# Designing a minibinder for ribosomal protein bS6

How can a small helical protein cover a surface that is partly oily and partly charged? This site on the cyanobacterial small ribosomal subunit protein bS6 mixes nonpolar and aromatic side chains with arginines, spread over a β-sheet and a neighboring loop. Burying nonpolar groups is generally favorable, but stripping water from a charge costs energy.

The target sequence is: MTTAYETMYILRPDIGEELTEQAIGKYQALLQEQGAENLEIQHRGKRRLAYEIRRFREGVYIQMNYHAAGKAVEVVERAMRISDEVIRYMTLKDPVVAAEAVAE

The starting binder, 73 residues long, is: MLKEIIEALKETAKEFREEPSEEPEKKFQYYGNLFEDYKENHILSEEEKKMVPIADKENMLMMLLMADWIESQ

The two are predicted to dock like this:
């Protein structure tokens, strides 16, 4: 039995496009190795941060949505924790996808 | 001290979600900077160490929501 997860992470903005793509590929491959299914990756863009993290005023947001066992989350988050390129990360269990019909 | 800053961040985030505007966004920036400065300049208690990862995650989500809102204006 697998659970839906959403992992959002922020990459430091100063490593360039090539290394950014390498980082995205690293975490994608890690989740795939852990048996993640229905993996969807969104590049949410380089965004100005409301406040500085590690002296960075911008960061590249990446969102991964996938189905996996909880072990996969532990593995990917540990890899992010020890990395130099990920400045923040978080995972939501059973995320609620907002419908476009959400009323004001 | 850290707890108070985290509560201010939560309160400001609630204000923003209820009524998005520049005022709560600037308050969030102010308290966010205090939060990061506190972590850099103090030895955290064990209770405070448990609070930081939770706050980091909540703040990360709010930062994205604020960036999305600003761009939609």
């Amino acid at each position: 039995m697998t659970t839906a997860y959403e992992t959002m992470y922020i990459l430091r903005p100063d490593i360039g496009e090539e290394l950014t793509e390498q980082a995205i590929g690293k975490y994608q491959a890690l989740l795939q190795e852990q048996g993640a299914e229905n993996l969807e990756i969104q590049h949410r863009g380089k965004r100005r941060l409301a406040y500085e993290i590690r002296r960075f005023r911008e960061g590249v947001y990446i969102q991964m949505n996938y189905h996996a066992a909880g072990k996969a989350v532990e593995v990917v988050e540990r890899a992010m924790r020890i990395s130099d390129e990920v400045i923040r990360y978080m995972t939501l269990k059973d995320p609620v996808v907002a419908a476009e019909a959400v009323a004001e | 001290m850290l707890k108070e800053i985290i509560e201010a961040l939560k309160e400001t985030a609630k204000e923003f979600r209820e009524e998005p505007s520049e005022e709560p966004e600037k308050k969030f920036q102010y308290y966010g900077n205090l939060f990061e400065d506190y972590k850099e300049n103090h030895i955290l208690s064990e209770e405070e160490k448990k609070m930081v990862p939770i706050a980091d995650k909540e703040n990360m989500l709010m930062m994205l929501l604020m960036a999305d809102w600003i761009e939609s204006q």

None of these binders has been made or assayed, and every structure and outcome is a computed prediction. Each variant carries mutations in the binder and is compared with the template, the best design so far.

1. What does p.Phe35Tyr + p.Asn59Ala do to the starting design? Predicted binding is about the same, so the template stays. Binder position 35, in helix 2, only grazes the target's loop residue Tyr51 with either ring. In helix 3, Ala59 still rests against that tyrosine but cannot form the hydrogen bond that Asn59 makes, while binder Glu71 gains packing against target Arg47. An even result can mean either that both mutations are harmless or that their effects cancel.

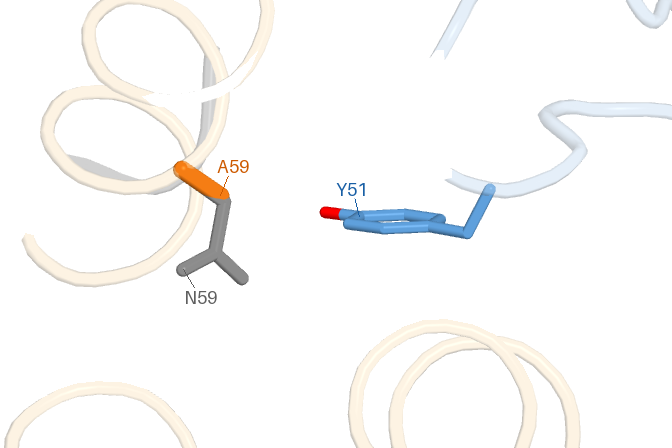
The p.Asn59Ala mutation is shown beside target Tyr51, with the old side chain in gray, the new one in orange and the target in blue. The close-ups each come from a single predicted structure, whose polar contacts are dashed; only those that persist from model to model count as bonds in the text.

2. How does p.Glu25Leu + p.Asn59Leu fare? This variant is a poorer predicted binder. Leu59 gives up the hydrogen bond and most of the packing with target Tyr51, and Leu25, in helix 2, loses a faint contact with target Ala50. Binder Met66 also takes over from Gln29 against that alanine. A looser hold on the loop is a plausible cause, though neither mutation is tested alone.

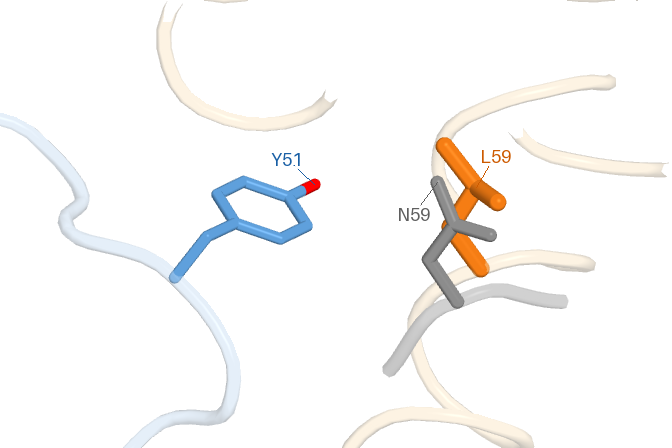
The p.Asn59Leu mutation is shown with target Tyr51.

3. What follows from p.Asn33Trp + p.Asn59Ile + p.Met63Phe? Predicted binding is far weaker. In the template, binder Met63 nestles against target Leu49, Tyr51 and Ile53, Asn59 hydrogen-bonds to that tyrosine, and Asn33 skims the same loop from helix 2. The variant yields no reliable model of the complex, so crowding of the loop by larger side chains is only a guess.

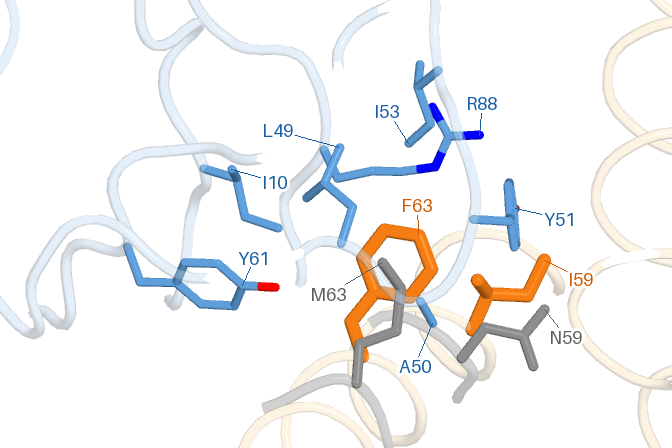
The mutations p.Asn59Ile + p.Met63Phe appear among target residues including Leu49, Tyr51 and Ile53.

4. What happens with p.Met60Val alone? The result is a poorer predicted binder. From helix 3, binder Met60 spreads across the target's sheet, touching Met8, Tyr9, Ile10, Tyr61, Arg88, Tyr89 and Met90. Valine retains only Arg88 and Met90, which suggests that this short, β-branched side chain lacks the reach to fill the site.

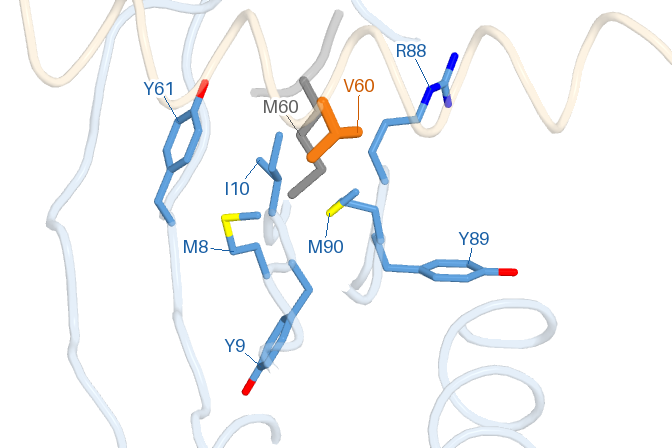
The p.Met60Val mutation is drawn with target residues including Met8, Ile10, Arg88 and Met90.

5. How does p.Gly32Ile + p.Asp68Ala compare with the template? It is a much poorer predicted binder, with no dependable placement on the target. Binder Gly32, in helix 2, lies just within reach of target Tyr51, and Asp68, in helix 3, forms a salt bridge with target Arg47. Isoleucine may need more room than is available, and alanine cannot pair with a charge, but their effects cannot be separated.

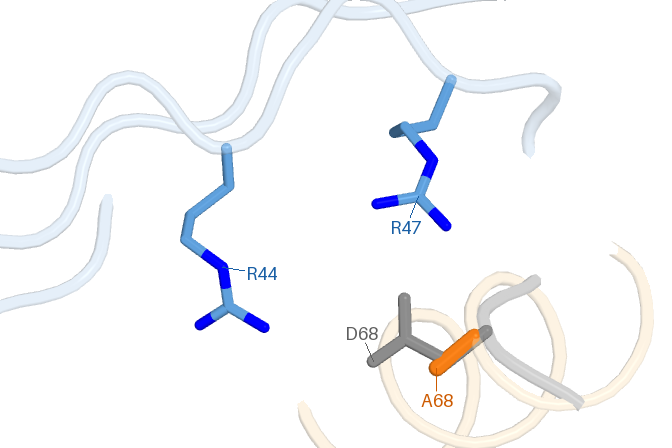
The p.Asp68Ala mutation is shown near target Arg44 and Arg47, with the variant laid onto the template's pose.

6. What is the effect of p.Glu36Tyr? Predicted binding becomes much weaker. Binder Glu36, in helix 2, lies against target Tyr51 and forms a salt bridge with target Arg88. The variant's bound arrangement is uncertain, but tyrosine removes a negative charge and adds bulk. The charge may matter especially here, because the binder's positive Lys39 also sits near that arginine.

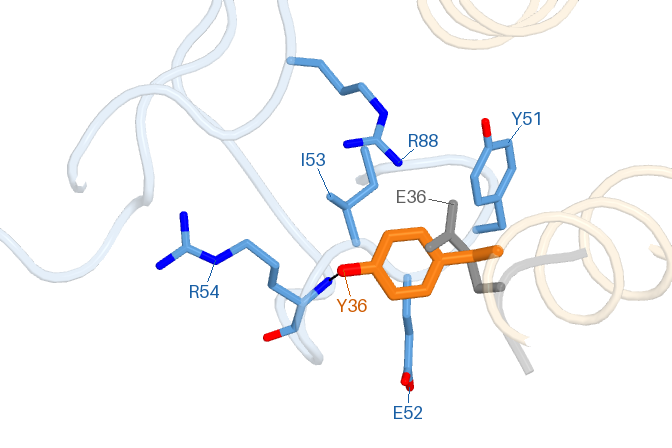
The p.Glu36Tyr mutation appears with target residues including Tyr51, Ile53 and Arg88.

7. Where does p.Gln29Phe + p.Asn33Glu + p.Asp68Tyr lead? It gives a far poorer predicted binder, whose contacts cannot be modelled with confidence. Phenylalanine cannot reproduce the hydrogen bond from Gln29, in binder helix 2, to the backbone of target Ala50. Binder Glu33 may bring a like charge near target Glu52, and Tyr68 cannot keep the salt bridge to target Arg47. Any of these could contribute.

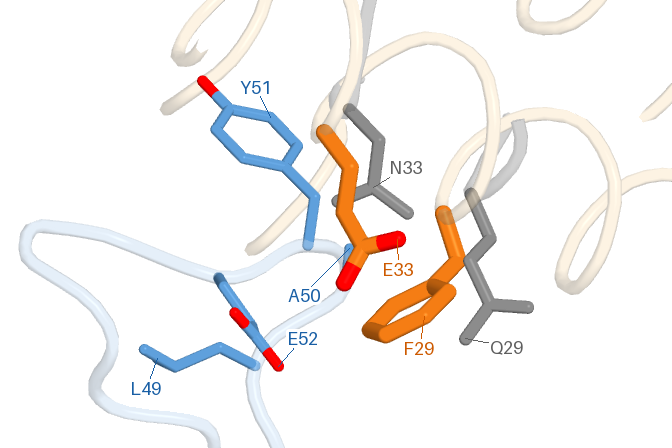
The mutations p.Gln29Phe + p.Asn33Glu are shown with target Leu49, Ala50, Tyr51 and Glu52.

8. How does the design respond to p.Met60Phe? Its predicted binding is weaker. Binder Phe60 touches the same sheet residues of the target as methionine does, so the contacts alone do not explain the result. A rigid, flat ring may simply fit this spot less comfortably than an aliphatic chain.

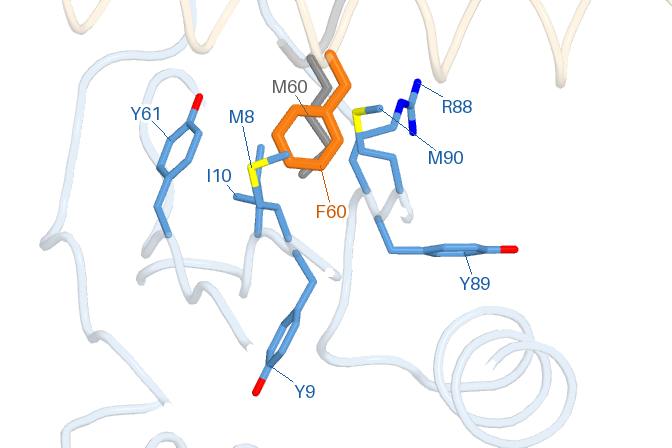
The p.Met60Phe mutation is drawn with target residues including Ile10, Tyr61, Tyr89 and Met90.

9. What comes of p.Glu36Asp + p.Leu64Arg? Predicted binding is far weaker, and no trustworthy complex emerges. Binder Asp36 keeps the charge of glutamate but may fall short of target Arg88. Binder Leu64, in helix 3, lies against target Met8, Arg47 and Tyr61, so an arginine there would put positive charge on a largely nonpolar patch beside another arginine. Either mutation, or both, could be responsible.

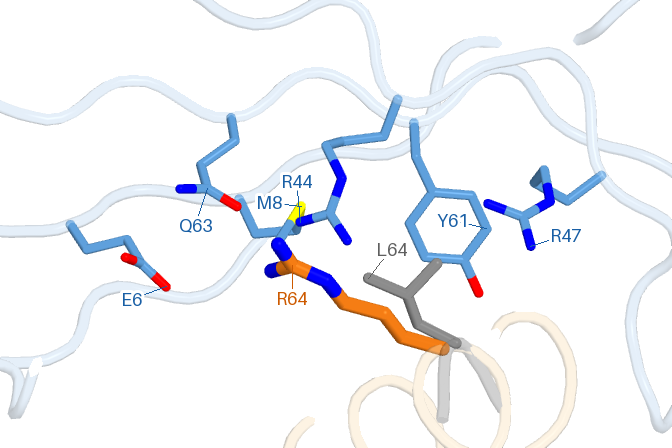
The p.Leu64Arg mutation is shown near target Met8, Arg44, Arg47 and Tyr61, with the variant superimposed on the template's pose.

10. What does p.Asp68Tyr do by itself? It makes a poorer predicted binder. Binder position 68 trades its salt bridge with target Arg47 for a hydrogen bond to target Arg44, and a neutral side chain seems to suit these arginines less well than an acid. The loss is smaller than in variant 7, suggesting that the other mutations there add to the damage.

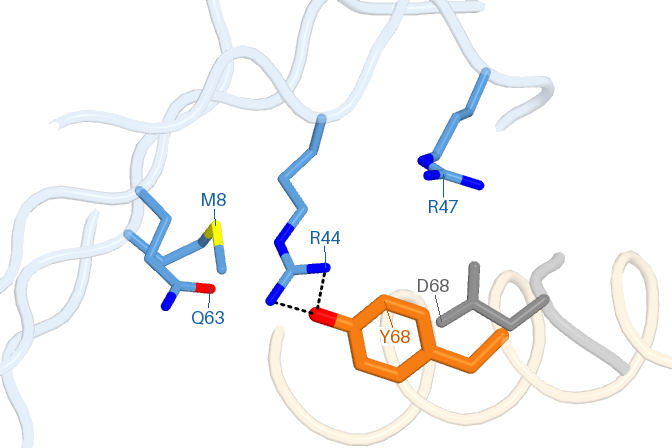
The p.Asp68Tyr mutation appears with target Met8, Arg44, Arg47 and Gln63.

11. What does p.Phe35Tyr do on its own? Predicted binding is stronger, and this variant becomes the template. Binder residue 35 only brushes target Tyr51 before and after, so the contacts offer no explanation. In hindsight, p.Asn59Ala probably cancels this gain in variant 1, which argues for keeping the asparagine and its hydrogen bond.

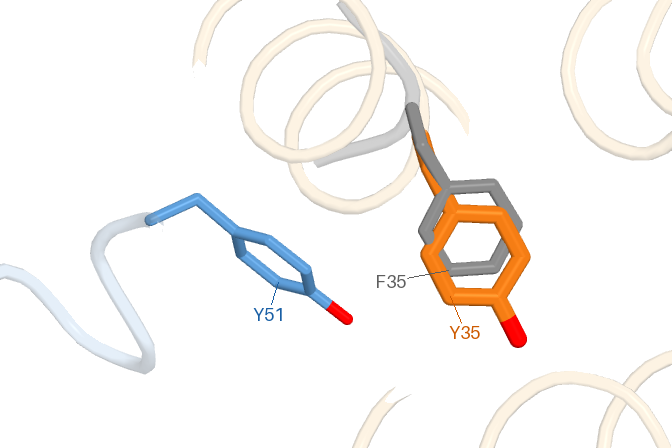
The p.Phe35Tyr mutation is shown with target Tyr51.

12. How does p.Ala67Leu fare on this template? It is a much poorer predicted binder. Binder Ala67, in helix 3, sits against target Arg47, and leucine also reaches target Tyr61. Elsewhere, binder Met63 gains contact with target Ala50, but Gln29 loses its hydrogen bond to that residue and Asp68 loses its salt bridge to target Arg47. The extra bulk may shift the binder without offering enough in return.

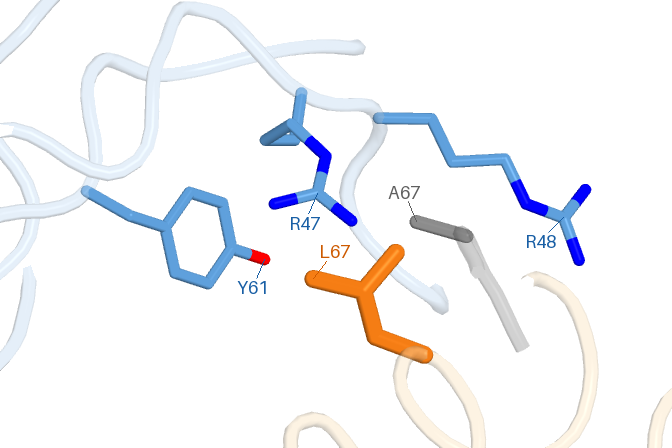
The p.Ala67Leu mutation is drawn with target Arg47, Arg48 and Tyr61.

13. What is the outcome of p.Phe16Tyr? Predicted binding is much weaker. Binder position 16, in helix 1, has no lasting contact with the target in either form. Even so, binder Gln29 loses its hydrogen bond to target Ala50, while binder Met63 gains packing there. These shifts hardly explain so large a drop, and the added hydroxyl may instead disturb the binder's own fold.

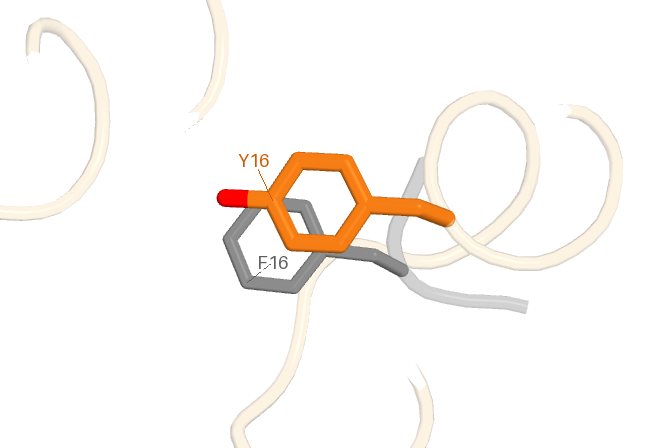
The p.Phe16Tyr mutation is shown with no target residue close enough to draw.

14. What happens with p.Met60Leu + p.Leu64Phe + p.Glu71Asp? This is a better predicted binder, and all three mutations pass into the template. Binder Leu60 covers less of the sheet, keeping target Ile10, Arg88, Tyr89 and Met90. Phe64 covers more, adding target Ile10, Arg44 and Ile62 to Met8 and Tyr61, while Asp71, further along helix 3, preserves the salt bridge to target Arg47. Other binder residues adjust: Asp68 switches from target Arg47 to Arg44, Ala67 gains a backbone hydrogen bond with target Arg47, and Met63 gains contact with target Ala50 as Gln29 loses its hydrogen bond there. Leucine and phenylalanine may share the sheet more effectively, but no single mutation can take the credit.

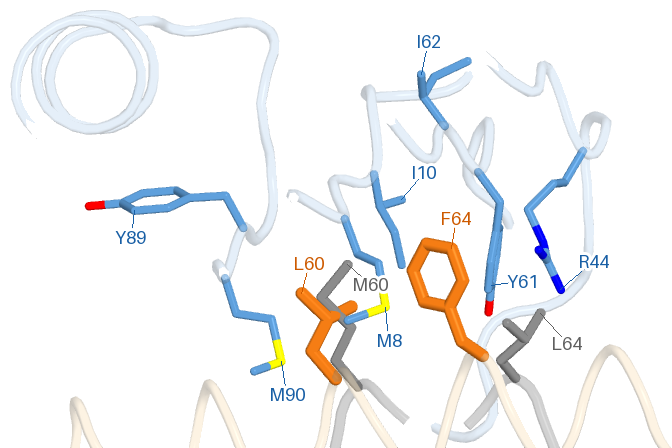
The mutations p.Met60Leu + p.Leu64Phe appear with target residues including Met8, Ile10, Arg44, Tyr61 and Met90.

15. How does p.Glu25Met + p.Pro53Asp compare? Predicted binding is stronger, so both mutations are carried forward. Neither binder position touches the target consistently, before or after, and the interface does not account for the gain. Replacing proline in helix 3 might help that helix hold its shape, but the methionine in helix 2 could matter just as much.

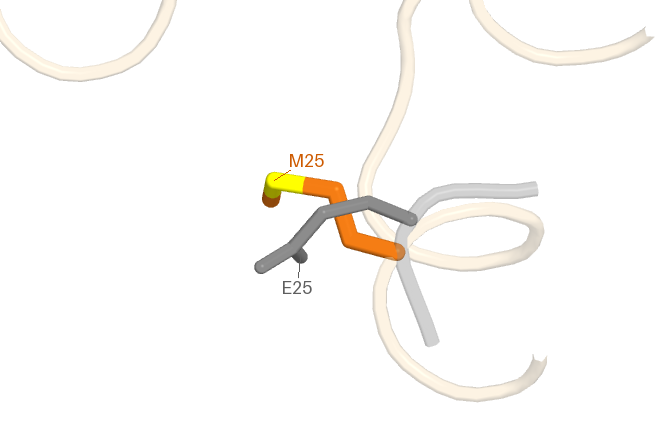
The p.Glu25Met mutation is shown without target residues, as none lies near enough.

16. What does p.Leu60Met do at this point? Restoring methionine gives a far poorer predicted binder, and the template keeps leucine. Binder Met60 regains target Met8 and Tyr9, and Asp68 regains its salt bridge to target Arg47. However, binder Leu61 loses target Met8, and Met63 loses target Ala50 and Tyr61. With Phe64 now one helical turn away, methionine may crowd its neighbors, so the preferred residue seems to depend on its surroundings.

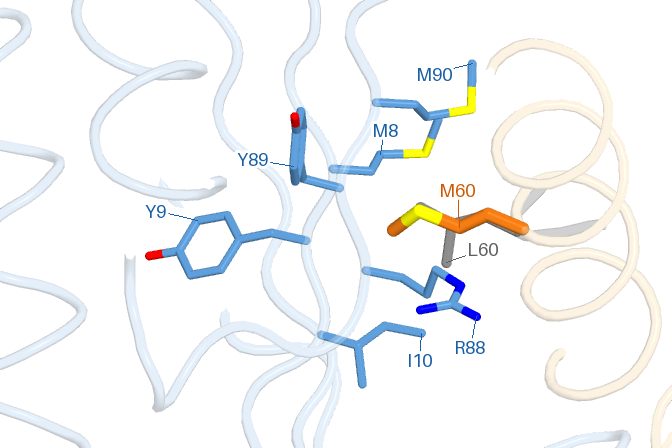
The p.Leu60Met mutation is drawn with target residues including Met8, Tyr9, Ile10 and Met90.

The best design overall is variant 15, which carries p.Glu25Met + p.Phe35Tyr + p.Pro53Asp + p.Met60Leu + p.Leu64Phe + p.Glu71Asp. Its predicted binding is far stronger than that of the starting design, and its interface is modelled with confidence.

Its sequence is: MLKEIIEALKETAKEFREEPSEEPMKKFQYYGNLYEDYKENHILSEEEKKMVDIADKENLLMMFLMADWIDSQ

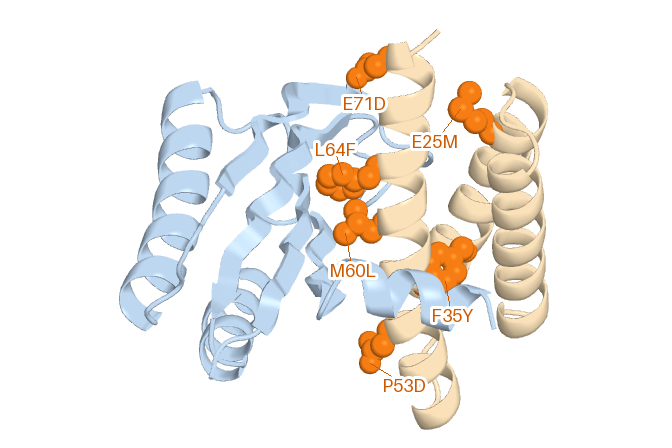
The final complex has the target in pale blue and the binder in pale orange, with side chains that differ from the start as orange spheres.

Against this target, the predictions favor a nonpolar face on binder helix 3. Leu60, Leu61 and Phe64 cover the target's sheet around Met8, Ile10 and Met90, and binder Met63 meets the loop. Target Tyr51 is held by a hydrogen bond from binder Asn59 and by packing from binder Phe28, Gln29 and Glu36. Acids border this core: binder Glu36 and Asp56 pair with target Arg88, Asp68 with target Arg44, and Asp71 with target Arg47. Binder Tyr35 and the combination of Met25 and Asp53 are also favored, despite little or no direct contact.

The predictions argue against valine or phenylalanine at binder position 60, and against methionine there in the final design. They also disfavor tyrosine in place of the acids at 36 and 68, leucine in place of the small Ala67, and a hydroxyl on Phe16. Positive charge at 64 and bulk at 32 are suspect too, though that evidence comes only from combined mutations.